Biochemist: The target is a PqqD family peptide modification chaperone from Desulfovibrionaceae: MSWFKKRAPHPVIPRAQALNMVPVRSTEVRAETTAEGVVRLSYPLAVKPWFGRLADRVGLWDGRPMIKRLELDEMGGFVWERIDGERSVRRIAEEFAAHYGLQAREAELGVTAFIKDIGQRGLLGLREPV

The starting binder is a nanobody, numbered sequentially along its chain: QVQLVESGGGLVQAGGSLRLSCAASGSISSHNEMGWYRQAPGKQRELVATITSGGSTNYADSVKGRFTISRDNAKNTVYLQMNSLKPEDTAVYYCRHIQYGSIISIAYWGQGTQVTVSS

Where do they meet?

Structural biologist: All structures and binding outcomes here are computed predictions, with no experimental measurement behind them. The binder's CDR3 loop lays isoleucines against the target's hydrophobic Leu70, Met75, Phe96 and Phe114, while the binder's backbone pairs with a target strand at Arg69 and Glu71.

Biochemist: What does A107H do to the starting design?

Structural biologist: Ala107 in CDR3 makes a backbone hydrogen bond with target Glu71. Histidine is predicted to destabilize the complex greatly. No reliable pose emerges; perhaps the ring crowds the paired backbones.

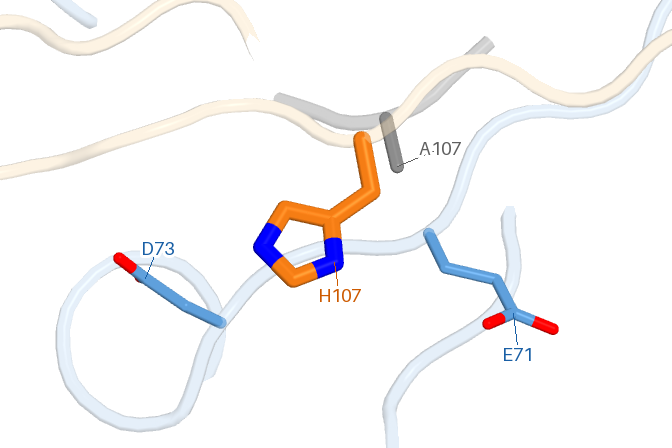
A107H, with the old side chain gray, the new one orange, and target Glu71 and Asp73 blue. The close-ups each come from a single predicted structure, whose polar contacts are dashed; the text follows the consensus of the predictions, so the two can differ.

Biochemist: And S27D, in CDR1?

Structural biologist: Ser27 has no lasting contact with the target. The substitution is predicted to destabilize the complex and leaves the pose uncertain, which the contacts don't explain.

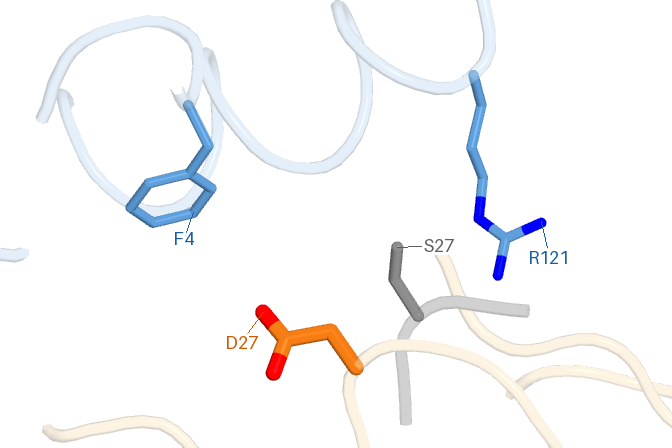
S27D with target Phe4 and Arg121.

Biochemist: What about I103T, I104R, I106R and Y108F together?

Structural biologist: Ile103 touches target Phe96 and Glu106; Ile104 nestles among Met75, Gly76, Phe96 and Phe114; Ile106 meets Leu70 and Phe114; and Tyr108 touches Leu70 and hydrogen-bonds to Arg121. Strong destabilization is predicted, with no dependable pose. Arginines on a hydrophobic surface are plausible culprits, though no substitution is isolated.

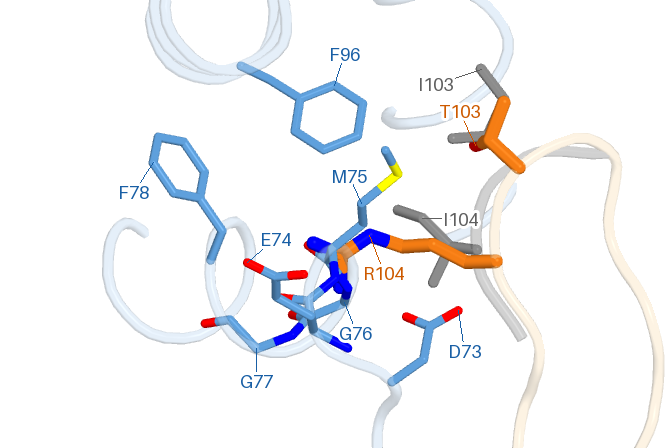
I104R and I103T overlaid on the earlier pose, with target Met75, Gly76 and Phe96.

Biochemist: How does I103V fare?

Structural biologist: It shortens the side chain beside target Phe96 and Glu106. Predicted stability is essentially unchanged, so the start remains the running best. Valine keeps those contacts and adds Gly110, suggesting that isoleucine's extra carbon is dispensable.

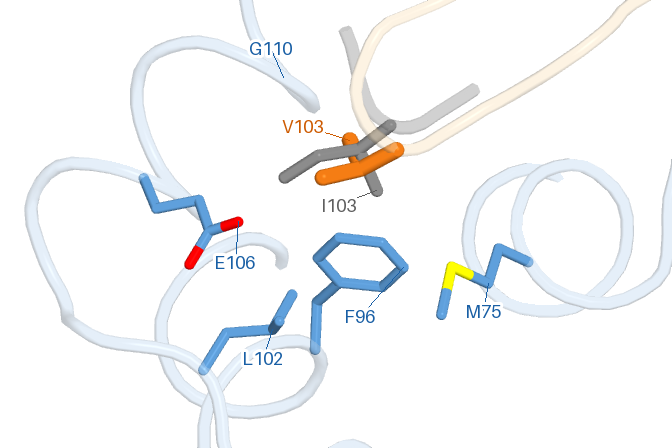
I103V with target Phe96, Glu106 and Gly110.

Biochemist: And I104K?

Structural biologist: Ile104 sits among the target's helices, at Met75, Gly76, Phe96 and Phe114. Lysine is predicted to destabilize the complex severely. The binder has no clear placement, probably because burying a charge there is costly.

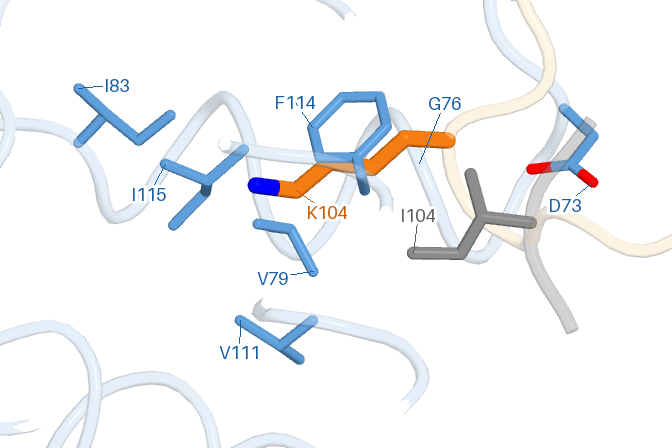
I104K overlaid on the earlier pose, with target Gly76, Val79 and Phe114.

Biochemist: Suppose I103N, I104S, S105R and Y108Q are combined?

Structural biologist: These replace the isoleucines on target Phe96, the tyrosine on Arg121, and Ser105, whose backbone hydrogen-bonds to Asp73. The prediction is a much less stable complex, without a trustworthy pose. Losing so much hydrophobic surface likely contributes.

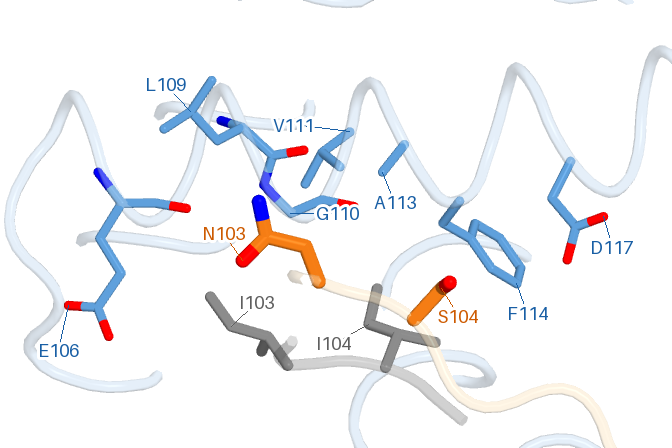
I104S and I103N overlaid on the earlier pose, with target Glu106, Gly110 and Phe114.

Biochemist: What does S105R do alone?

Structural biologist: Ser105 holds target Asp73 through its backbone. Arginine is predicted to destabilize the complex, and the pose is unresolved. Although its charge complements aspartate, it may be too long for this spot.

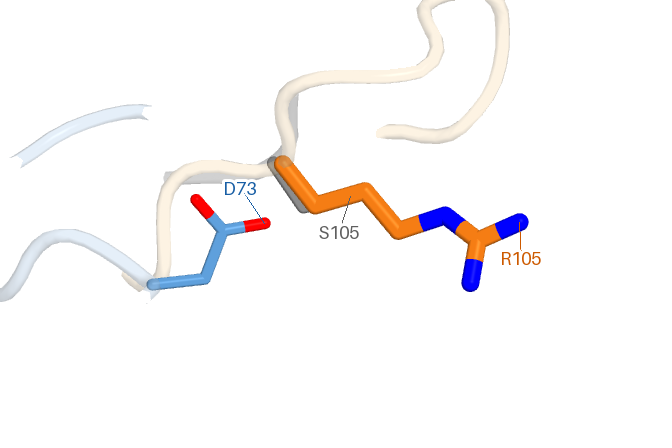
S105R with target Asp73.

Biochemist: And S105R alongside H31M, I98A and Y100S?

Structural biologist: Ser105 bonds to target Asp73, whereas His31 in CDR1 and Ile98 and Tyr100 in CDR3 lack persistent contacts. This variant is also predicted to destabilize the complex, with no settled pose. The additions apparently fail to offset the arginine.

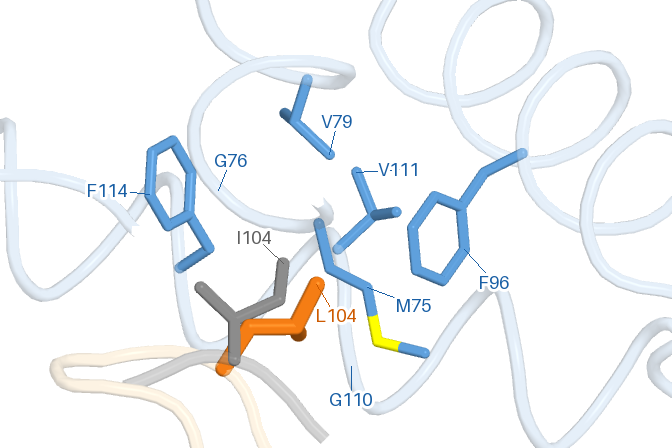
S105R and Y100S with target Asp73.

Biochemist: What about I104L?

Structural biologist: Ile104 fits against target Met75, Gly76, Phe96 and Phe114. Even its isomer leucine is predicted to destabilize the complex greatly, leaving no reliable pose. Both are hydrophobic, so the position of the branch seems to matter.

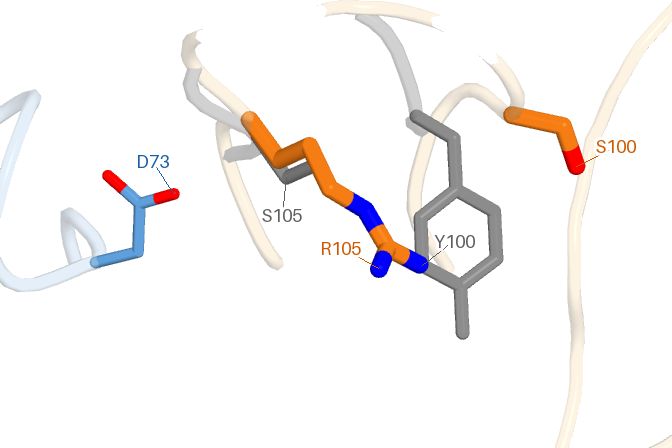
I104L with target Met75, Phe96 and Phe114.

Biochemist: How about G54S, I103L, S105R and A107S?

Structural biologist: Gly54 in CDR2 has no regular partner. Ile103 touches target Phe96 and Glu106, while the backbones of Ser105 and Ala107 bond to Asp73 and Glu71. Destabilization is predicted, and placement is uncertain. S105R alone behaves similarly, so it could account for this.

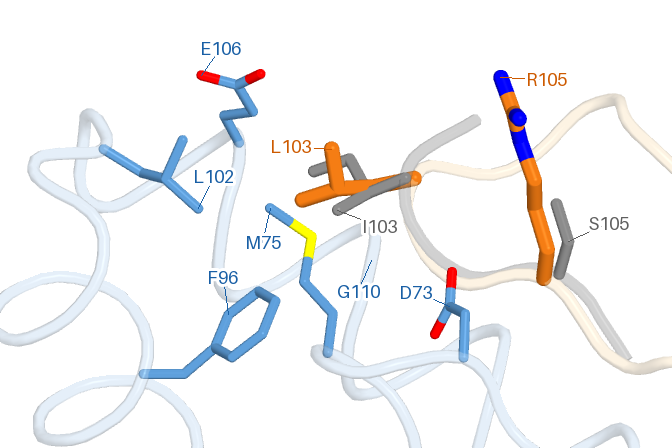
I103L and S105R with target Asp73, Phe96 and Glu106.

Biochemist: What happens with T52E, Y100F, S102Y and S105N?

Structural biologist: Thr52 in CDR2, Tyr100 and Ser102 lack steady contacts; Ser105 has its bond to target Asp73. Together the substitutions are predicted to stabilize the complex, and all enter the running best. Glu52 forms a salt bridge with target Lys6, which Phe100 also touches. Tyr102 lies against target Pro11, Glu106, Leu109 and Gly110. Asn105 bonds to target Asp73 and the backbone of Phe4 and Lys6. Binder Gly101 and Ile103 also gain contacts with target Ala8 and Met75, respectively. The broader interface probably helps, but no single substitution can take the credit.

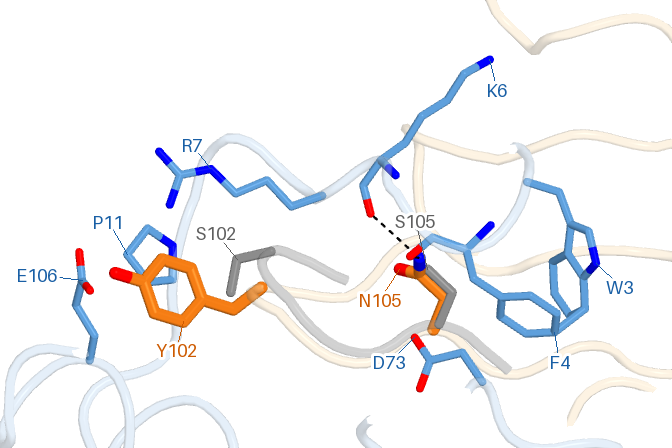
S105N and S102Y with target Phe4, Lys6, Pro11, Asp73 and Glu106.

Biochemist: From there, what does N105D do?

Structural biologist: Asn105 hydrogen-bonds to target Phe4, Lys6 and Asp73. Aspartate is predicted to destabilize the complex sharply, with no convincing pose. It lacks the amide's hydrogen-bond donor, and its charge may repel Asp73.

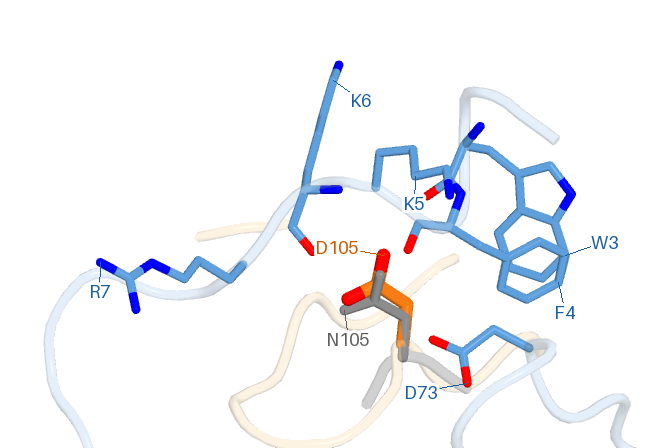
N105D overlaid on the earlier pose, with target Phe4, Lys6 and Asp73.

Biochemist: And G101Y?

Structural biologist: Gly101 pairs its backbone with target Ala8. A large destabilization is predicted, and the pose becomes unclear. The loop may need glycine's flexibility, or lack room for a ring.

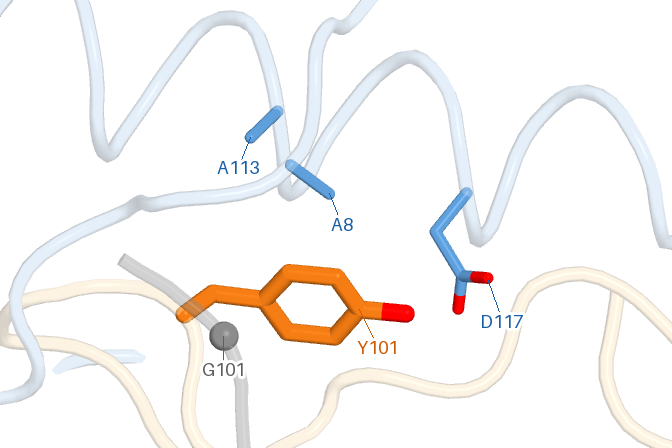
G101Y with target Ala8, Ala113 and Asp117.

Biochemist: What about I103Y?

Structural biologist: Ile103 now touches target Met75, Phe96 and Glu106. Tyrosine is predicted to stabilize the complex and joins the running best. It trades Phe96 for target Arg7 and Leu102, keeps Met75, and hydrogen-bonds to Glu106, as binder Tyr102 now does too. A ring with a hydroxyl seems to suit this boundary between hydrophobic and charged surface.

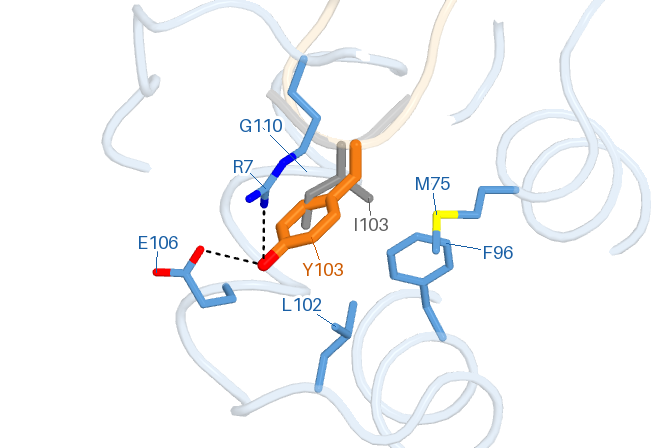
I103Y with target Arg7, Met75, Leu102 and Glu106.

Biochemist: How does Y108E fare?

Structural biologist: Tyr108 rests against target Leu70 and Arg121, hydrogen-bonding to the latter. Glutamate is predicted to stabilize the complex, so it is carried forward. It still touches Leu70 and forms salt bridges with target Lys68 and Arg121, making charge pairing the likely reason. Binder Val2 gains a backbone hydrogen bond to Lys68, and Gln99 bonds to target Asp117 and Arg121, while Tyr103 loses Arg7.

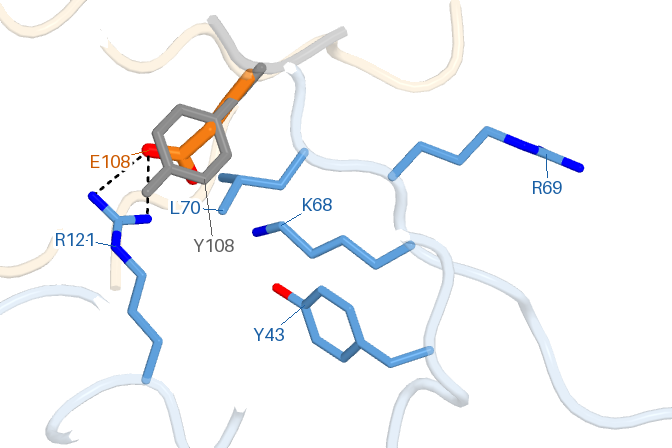
Y108E with target Lys68, Leu70 and Arg121.

Biochemist: And Y103E, N105R, I106V and A107F together?

Structural biologist: Tyr103 meets target Met75, Leu102 and Glu106; Asn105 holds Asp73; Ile106 touches Leu70 and Phe114; and Ala107 pairs with Glu71. The combination is predicted to destabilize the complex heavily, with no credible pose. Repulsion from Glu106 and crowding at binder positions 105 and 107 could each contribute.

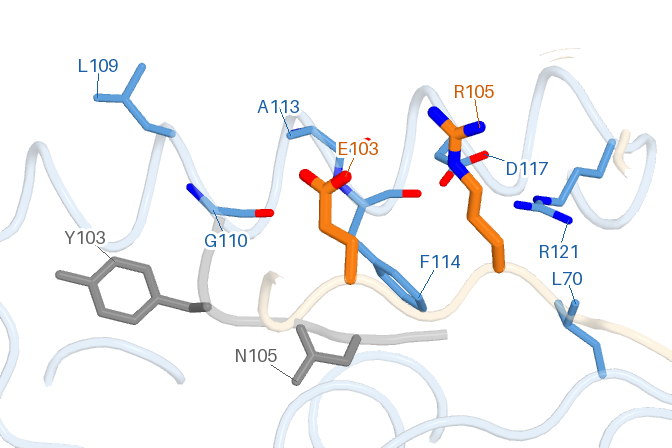
Y103E and N105R overlaid on the earlier pose, with target Leu70, Phe114 and Arg121.

Biochemist: Which design comes out best overall?

Structural biologist: The one carrying T52E, Y100F, S102Y, I103Y, S105N and Y108E: QVQLVESGGGLVQAGGSLRLSCAASGSISSHNEMGWYRQAPGKQRELVATIESGGSTNYADSVKGRFTISRDNAKNTVYLQMNSLKPEDTAVYYCRHIQFGYYINIAEWGQGTQVTVSS

Its complex is predicted to be far more stable than the starting one, with a confidently modelled interface. The earlier contacts with the target's N-terminal segment, including those of binder Glu52 and Phe100, do not persist, so their value is uncertain.

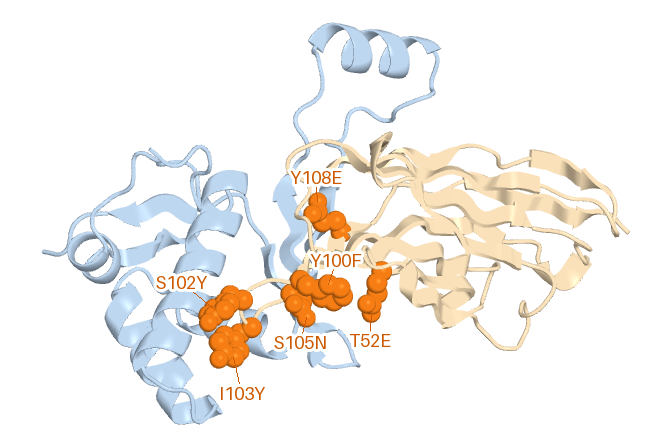
The final complex, with the target pale blue, the binder pale orange and the substituted side chains as orange spheres.

Biochemist: So what does this target want from a binder?

Structural biologist: The predictions favor a hydrophobic CDR3 center, with Ile104 against target Met75, Phe96 and Phe114, and Ile106 on Leu70 and Phe114. Compact, neutral Asn105 and Ala107 pair their backbones with target Asp73 and Glu71. On the flanks, they favor tyrosines at 102 and 103 reaching target Glu106, and glutamate at 108 bridging Lys68 and Arg121. They disfavor lysine or even leucine at binder position 104, arginine or aspartate at 105, bulky rings at 101 or 107, and aspartate at 27.